The target was a HIT family protein from Xanthomonadales.

Target sequence: MSEFELDPRLAGDSVALADIGAIHVRAMVNAPWPWLVLIPCHPEAVELFDLPAALSAELWSLAYALGPILKREFGADKLNYGALGNVVSQLHLHVIARQVGDPGWPSPVWGRNEPELTPESAADRLLRLQHCLRLL

Starting binder: MMTFEEFKALIEEMSNGIDVANQYVDIMTERGKLDAKEKKKVLKKLRKLVKKIYKKGEKAAESKSGKKIKKVAKKGEKAFEKKLKKFKKLLKQ

Here is the predicted structure of the unmutated complex.
């Protein structure tokens, strides 16, 4: 069995926040929306059904637990959940906090060219997302 | 009101935050969006904020117990003293 390796394109667009069980949690850099990516550490996983049932349950249980924390801590009006994979096929679940009137509202974040955060705001955003993981 | 256990958790959270910020500046440097001077400036501002939070937490914990944090450390708490020493070193970078 091959070992899990994070896709370099995911690694290049995000920072590592934590490993929670078998789920690697990262935050997208510079995005104007608070944006986590949950990556089950299963070799060669592309689709949700590539995961053993226990790991799939672990993934969704984590997403379920993070939702209320993200909504509260960022004052979100909605959470967006998604697994697309058209650019990076390695399985990763997006969890994104949205507010009415945020950049590009009400459209999904994919394919949008919205202004990025400043480096100081991006660093602060990442620290707040790290804090959310400690609230689990 | 901050307990000693809450202060230990605060140290861990702040240490992890510095690691996250380092990853961010490394990514932005590799993309050519931060030069070495800007990288240093962003990290300095972050460490200054973390140091301010640490000092407030340290003072609150000392006031509650009436003792300095390192004086209340016991043999079983030597791992915390080591962690605290590492954290203070990170703040000086």
């Amino acid at each position: 069995m091959s070992e899990f390796e994070l896709d370099p394109r995911l690694a290049g667009d995000s920072v590592a926040l934590a490993d929670i069980g078998a789920i690697h949690v990262r935050a997208m850099v510079n995005a104007p929306w608070p944006w986590l990516v949950l990556i089950p550490c299963h070799p060669e996983a592309v689709e949700l059904f590539d995961l053993p049932a226990a790991l799939s349950a672990e993934l969704w249980s984590l997403a379920y637990a993070l939702g209320p924390i993200l909504k509260r801590e960022f004052g979100a009006d909605k959470l967006n959940y998604g697994a697309l994979g058209n650019v990076v096929s390695q399985l990763h679940l997006h969890v994104i906090a949205r507010q009415v009137g945020d950049p590009g509202w009400p459209s999904p974040v994919w394919g949008r060219n919205e202004p990025e955060l400043t480096p100081e705001s991006a660093a602060d955003r990442l620290l707040r997302l790290q804090h959310c993981l400690r609230l689990l | 009101m901050m307990t000693f256990e809450e202060f230990k958790a605060l140290i861990e959270e702040m240490s992890n935050g510095i690691d996250v910020a380092n990853q961010y500046v490394d990514i932005m440097t590799e993309r050519g969006k931060l030069d070495a001077k800007e990288k240093k400036k962003v990290l300095k501002k972050l460490r200054k904020l973390v140091k301010k939070i640490y000092k407030k937490g340290e003072k609150a914990a000392e006031s509650k117990s009436g003792k300095k944090i390192k004086k209340v450390a016991k043999k079983g708490e030597k791992a915390f003293e080591k962690k605290l020493k590492k954290f203070k070193k990170l703040l000086k970078q």

All structures and binding effects described here were predicted by computer, and none was measured.

The first mutant carried aspartate in place of the binder's Tyr24 and leucine in place of Ile27, both in helix 1. Its predicted interaction lost a great deal of strength against the parent sequence, the best design up to that point. Tyr24 had lain against the target's Val29, Asn30, Pro119, Ala122 and Leu126 and hydrogen-bonded to Asn30, whereas Ile27 had only grazed the surface. The mutant could not be placed reliably, but a short, charged side chain seemed a poor substitute for a ring on this largely nonpolar patch.

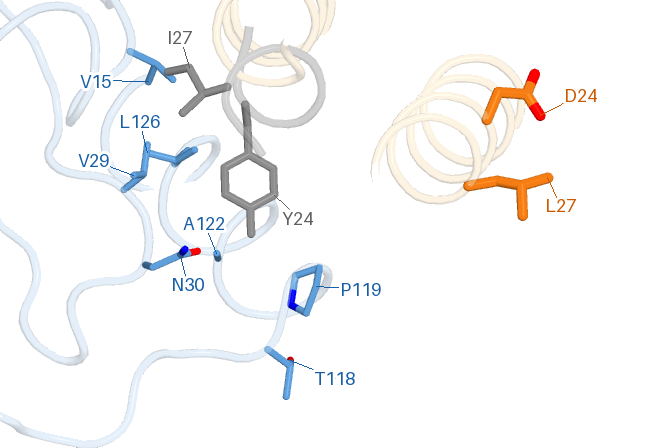
Aspartate at 24 and leucine at 27, overlaid on the parent's pose near the target's Val29, Asn30 and Pro119, with old side chains gray, new ones orange and target residues blue. The close-ups each come from a single predicted structure, whose polar contacts are dashed; a bond that most other predictions lack is treated as absent in the text.

Next came histidine in place of Tyr24 and alanine in place of Ile27. With the parent sequence as the baseline, these swaps sharply lowered predicted affinity. Again no dependable pose emerged. Histidine is aromatic but smaller and more polar than tyrosine, and perhaps could not cover the same patch.

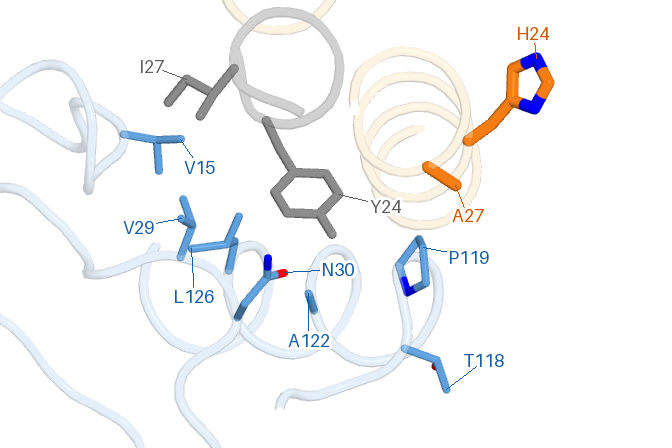
Histidine at 24 and alanine at 27, overlaid on the parent's pose beside the target's Val15, Val29 and Asn30.

Asparagine in place of Ile27 was paired with arginine in place of Glu38, in helix 2. In predicted binding against the parent sequence, the advantage went to the mutant by a wide margin. Asn27 hydrogen-bonded to the backbone of the target's Gly12, while position 38 made no steady contact before or after. In helix 3, the binder's Leu84 now met the target's Leu127 and Lys88 formed a salt bridge with Asp124, although Arg31 in helix 1 lost its bridge to Asp13. Neither swap could be credited alone, and both were carried into the new parent sequence.

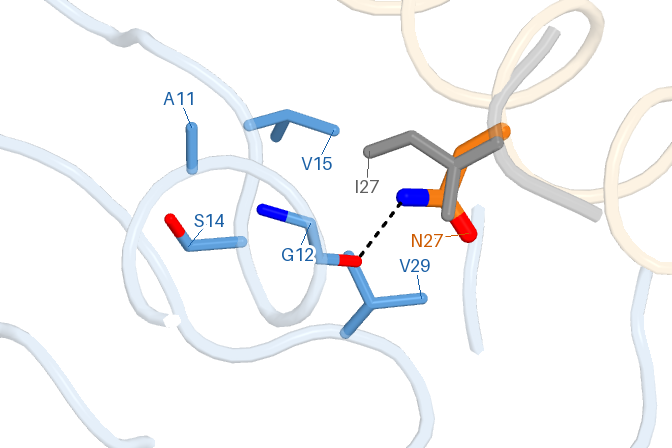
Asparagine in place of Ile27, near the target's Gly12, Ser14 and Val29.

With histidine in place of Gly17 and tryptophan in place of Tyr24, the modelled bond with the target was far weaker than in the parent sequence. Gly17 had sat just within reach of the target's Leu127 and Gln130. The mutant's position was uncertain, but two larger side chains on one helical face may have crowded the interface.

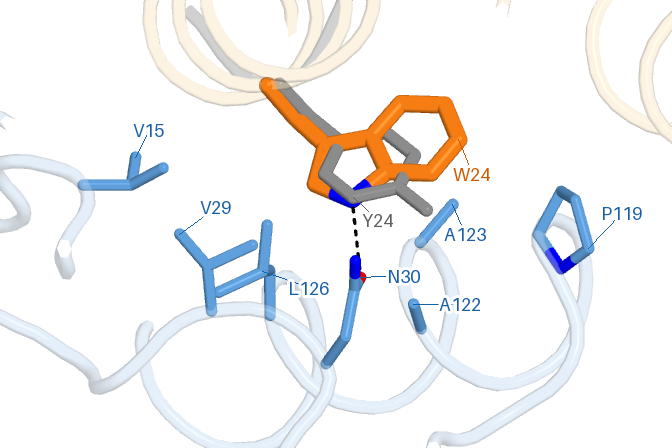
Tryptophan in place of Tyr24, among the target's Val29, Asn30, Pro119 and Leu126.

Another mutant combined tryptophan in place of Tyr24 with phenylalanine in place of Leu91, in helix 3. Put simply, it was predicted to stick much less tightly. Trp24 kept the hydrogen bond to the target's Asn30 and most of the packing, trading Val29 for Val15. Phe91 rested on the target's Pro119 and Glu120, as leucine had. Such similar contacts did not explain the loss.

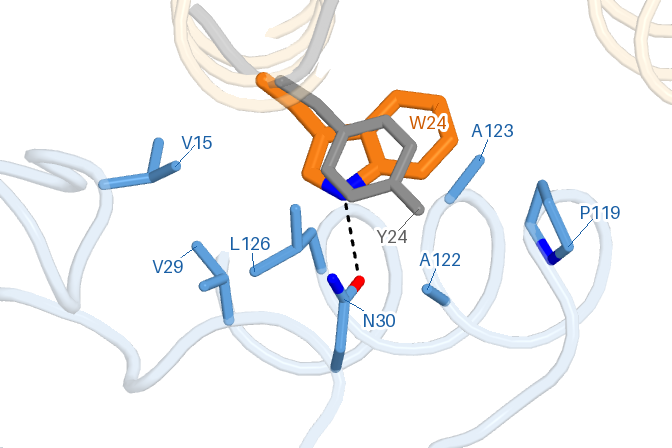
Tryptophan in place of Tyr24, with the target's Val15, Asn30, Ala122 and Leu126.

Leucine in place of Val20 and arginine in place of Leu91 gave an interaction that, as computed, lost much of the parent's strength. Val20 had nestled against the target's Leu17, Leu126 and Gln130. No trustworthy pose was found. Leucine may have been too long for that spot, or arginine too polar to replace the packing on the target's Pro119.

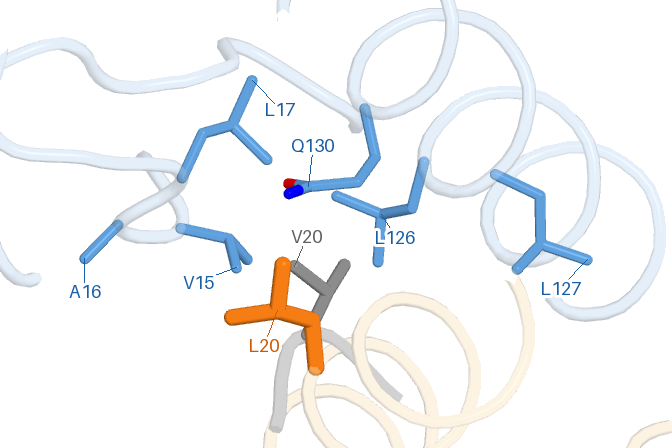
Leucine in place of Val20, near the target's Leu17, Leu126 and Gln130.

Glutamine in place of Glu13, in helix 1, came with arginine in place of the loop residue Lys33. Relative to the parent sequence, they lowered expected affinity steeply. Gln13 kept the hydrogen bond to the target's His131 but packed on that residue instead of Arg134. Arg33 gained a salt bridge with the target's Glu116, while the binder's Asn27 and Leu84 lost their contacts. The new bridge apparently did not make up for the other changes.

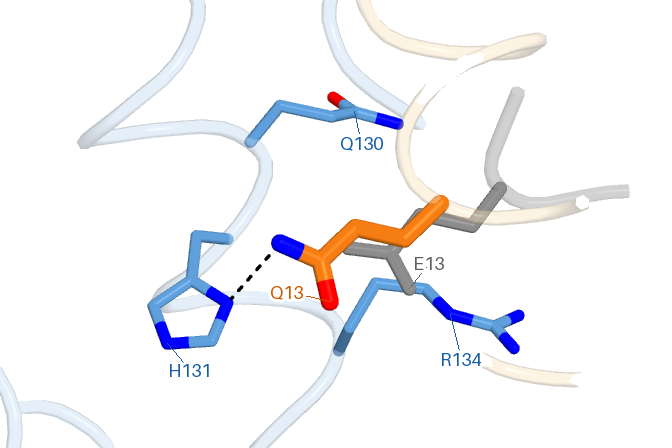
Glutamine in place of Glu13, beside the target's His131 and Arg134.

Aspartate in place of Glu13 and lysine in place of Leu91 were tried together. The predicted advantage lay heavily with the parent sequence. Asp13 still reached the target's His131 and Arg134, but Lys91 made no lasting contact, and the binder's Leu84 and Lys88 let go of the target as well. A loosened helix 3 was a plausible cause, though the shorter acid could also have contributed.

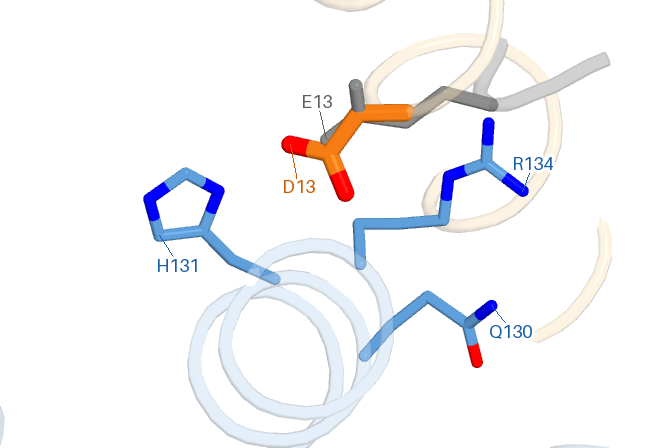
Aspartate in place of Glu13, with the target's Gln130, His131 and Arg134.

With aspartate in place of Glu12 and leucine in place of Met28, both in helix 1, the computed bond was about as strong as in the parent sequence. The shorter Asp12 gave up a salt bridge with the target's Arg134, and Leu28 leaned on the target's Pro119 where methionine had met Asn30. The binder's Arg31 regained its bridge to Asp13. Gains and losses may have cancelled, and the parent was retained.

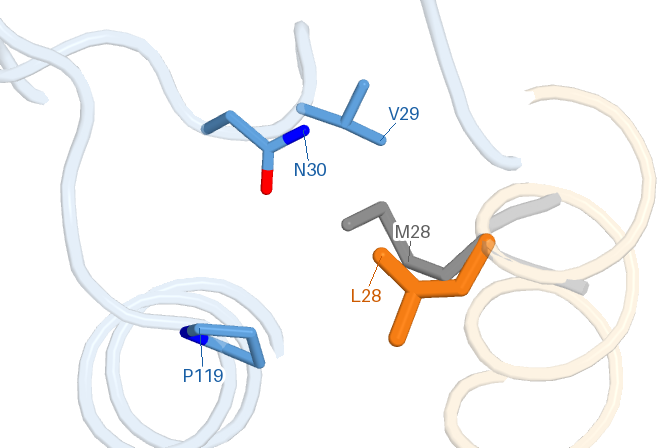
Leucine in place of Met28, near the target's Val29, Asn30 and Pro119.

Alanine in place of Asn27 was joined by histidine in place of Lys92, in helix 3. In plain terms, the binder was expected to stick far less tightly. Ala27 lost the hydrogen bond to the target's Gly12 and only brushed Val15. His92 hydrogen-bonded to the target's Glu120, where lysine had made a salt bridge. Histidine is mostly uncharged at neutral pH, so it probably suited this acidic partner less well. The binder's Tyr24, Leu84 and Leu91 also lost some packing.

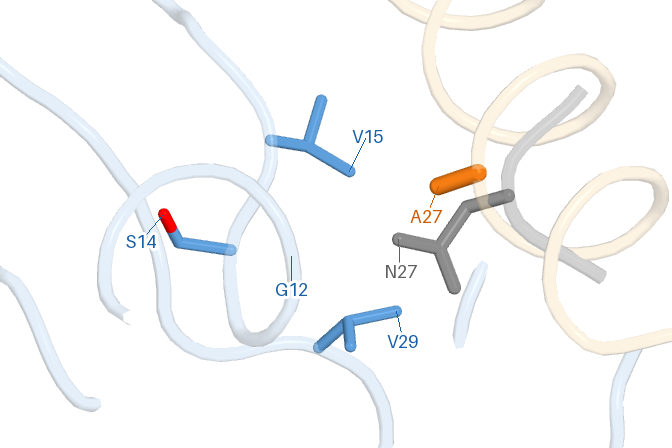
Alanine in place of Asn27, near the target's Gly12 and Val15.

For asparagine in place of Glu13 and valine in place of Leu84, the modelled interaction lost considerable strength against the parent sequence. Asn13 lay on the target's Arg134 but no longer hydrogen-bonded to His131, and Val84 scarcely reached Leu127. Both side chains were shorter than those they replaced, which likely cost them these contacts.

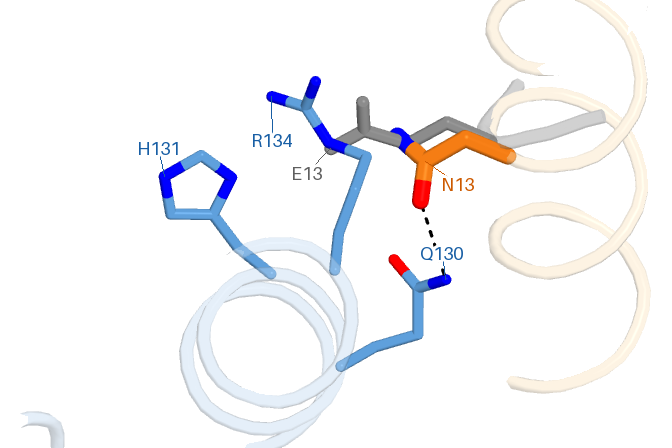
Asparagine in place of Glu13, near the target's His131 and Arg134.

Glutamate in place of Ala9, in helix 1, accompanied histidine in place of Lys92. Taking the parent sequence as the baseline, the pair lowered predicted affinity. The backbone of Ala9 had hydrogen-bonded to the target's Arg134, which Glu9 hardly touched despite its opposite charge. His92 packed on the target's Glu120 without a salt bridge. Either loss could have accounted for the decline.

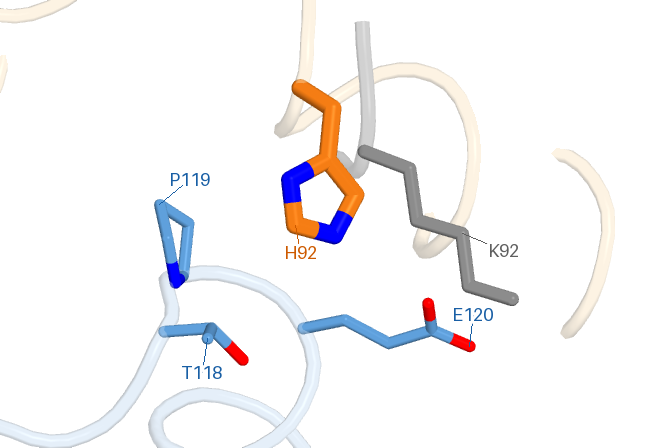
Histidine in place of Lys92, beside the target's Pro119 and Glu120.

Phenylalanine in place of Glu13 and glutamate in place of Asn27 were then compared with the parent sequence, which held a large advantage in predicted binding. The mutant had no well-defined pose. A phenyl ring could not reproduce glutamate's hydrogen bond to the target's His131, and Glu27 may have brought negative charge too near the target's Asp13.

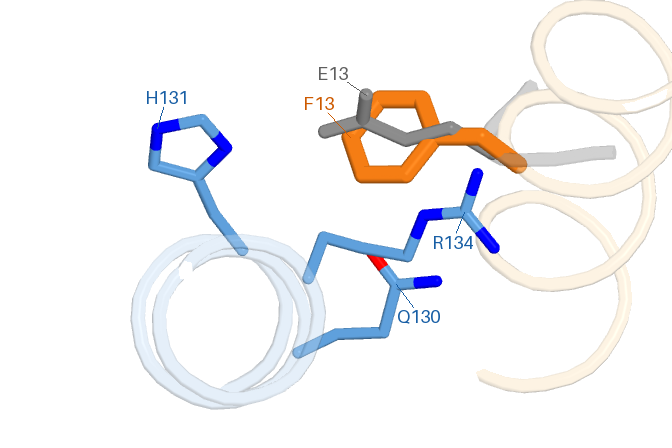
Phenylalanine in place of Glu13, with the target's Gln130, His131 and Arg134.

With isoleucine in place of Gln23, in helix 1, and histidine in place of Lys88, the predicted bond was much weaker than in the parent sequence. Gln23 had packed along the target's strand residues Val15 and Ala16 and hydrogen-bonded to the Ala16 backbone, while Lys88 had paired with Asp124. The mutant's placement was unreliable, but isoleucine has no polar group for the first role and histidine little charge for the second.

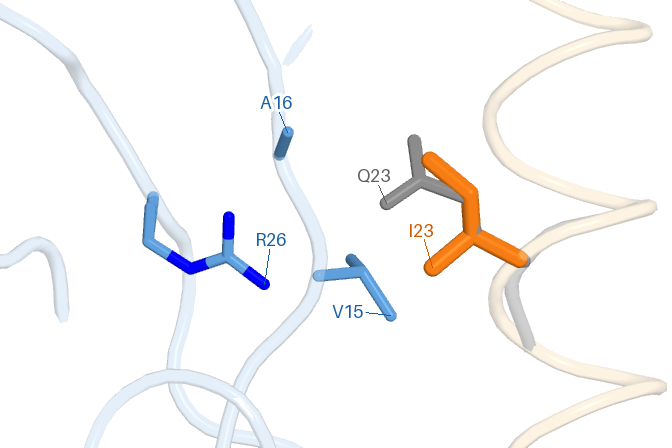
Isoleucine in place of Gln23, overlaid on the parent's pose near the target's Val15, Ala16 and Arg26.

Arginine in place of Val20 came with asparagine in place of Arg31. Simply stated, the mutant was predicted to cling far less tightly. It could not be positioned with any certainty. A long, charged side chain presumably fitted badly among the target's leucines, and Asn31 may have been too short to keep arginine's hydrogen bond to the target's Gly12 backbone.

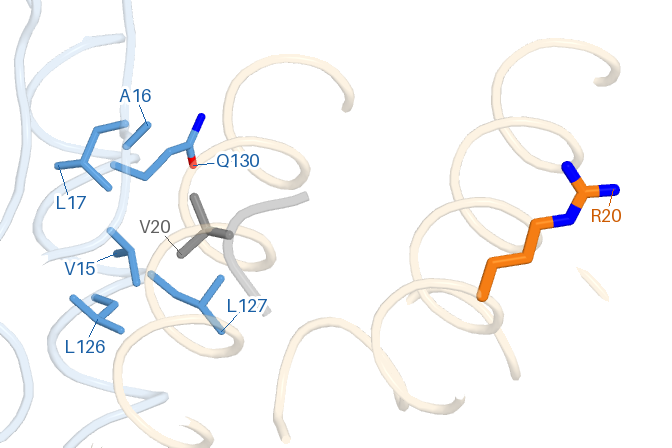
Arginine in place of Val20, overlaid on the parent's pose among the target's Leu17, Leu126 and Leu127.

With aspartate in place of Ala9 and isoleucine in place of Asn27, the computed interaction gained strength over the parent sequence. Asp9 kept the backbone hydrogen bond to the target's Arg134. Ile27 gave up the bond to Gly12 and packed on the target's Val29 instead. The binder's Tyr24 recovered its packing on Asn30 and Arg31 its salt bridge with Asp13, though Val20 lost touch with Leu17. Nonpolar packing at 27 or negative charge near the target's Arg134 may have helped, but the two were not separated. Both swaps were kept.

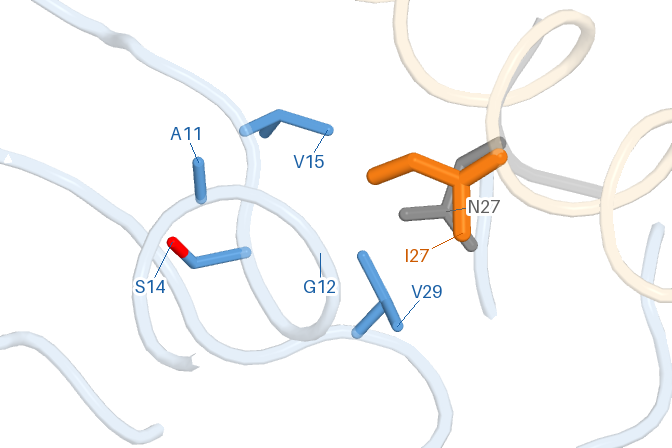
Isoleucine in place of Asn27, near the target's Gly12, Val15 and Val29.

This mutant was the best overall, with a confidently modelled interface and far stronger predicted binding than the starting design. Because position 27 had returned to isoleucine, it differed from the start only by Asp9 and Arg38. Asparagine's hydrogen bond at 27 had thus proved dispensable, and the contacts did not show what Arg38 contributed.

Final binder: MMTFEEFKDLIEEMSNGIDVANQYVDIMTERGKLDAKRKKKVLKKLRKLVKKIYKKGEKAAESKSGKKIKKVAKKGEKAFEKKLKKFKKLLKQ

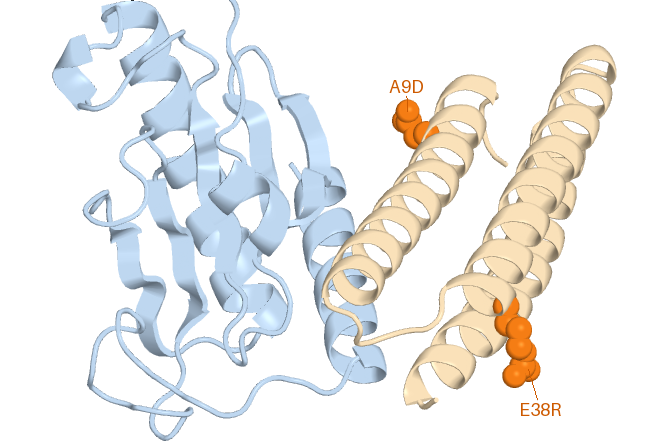
The final complex, with the target pale blue, the binder pale orange, and the changed side chains, Asp9 and Arg38, as orange spheres.

Since swaps always came in pairs, preferences at single positions remained inferences. The predictions favored a binder whose helix 1 offered tyrosine at 24 to the patch around the target's Val29, Asn30 and Leu126, a compact valine at 20 to Leu126 and Leu127, and isoleucine, or failing that asparagine, at 27. They favored polar partners nearby: aspartate at 9 and glutamate at 13 by the target's Arg134 and His131, glutamine at 23 for the Ala16 backbone, and arginine at 31 for Gly12 and Asp13. On helix 3, they favored leucines at 84 and 91 against the target's Leu127 and Pro119, and lysines at 88 and 92 opposite Asp124 and Glu120. Binder positions 12 and 28 tolerated conservative swaps together. The changes to avoid, by the same predictions, were replacing Tyr24 or Glu13, enlarging Val20, shortening Leu84, putting charge or a ring at 91, and trading either lysine for histidine.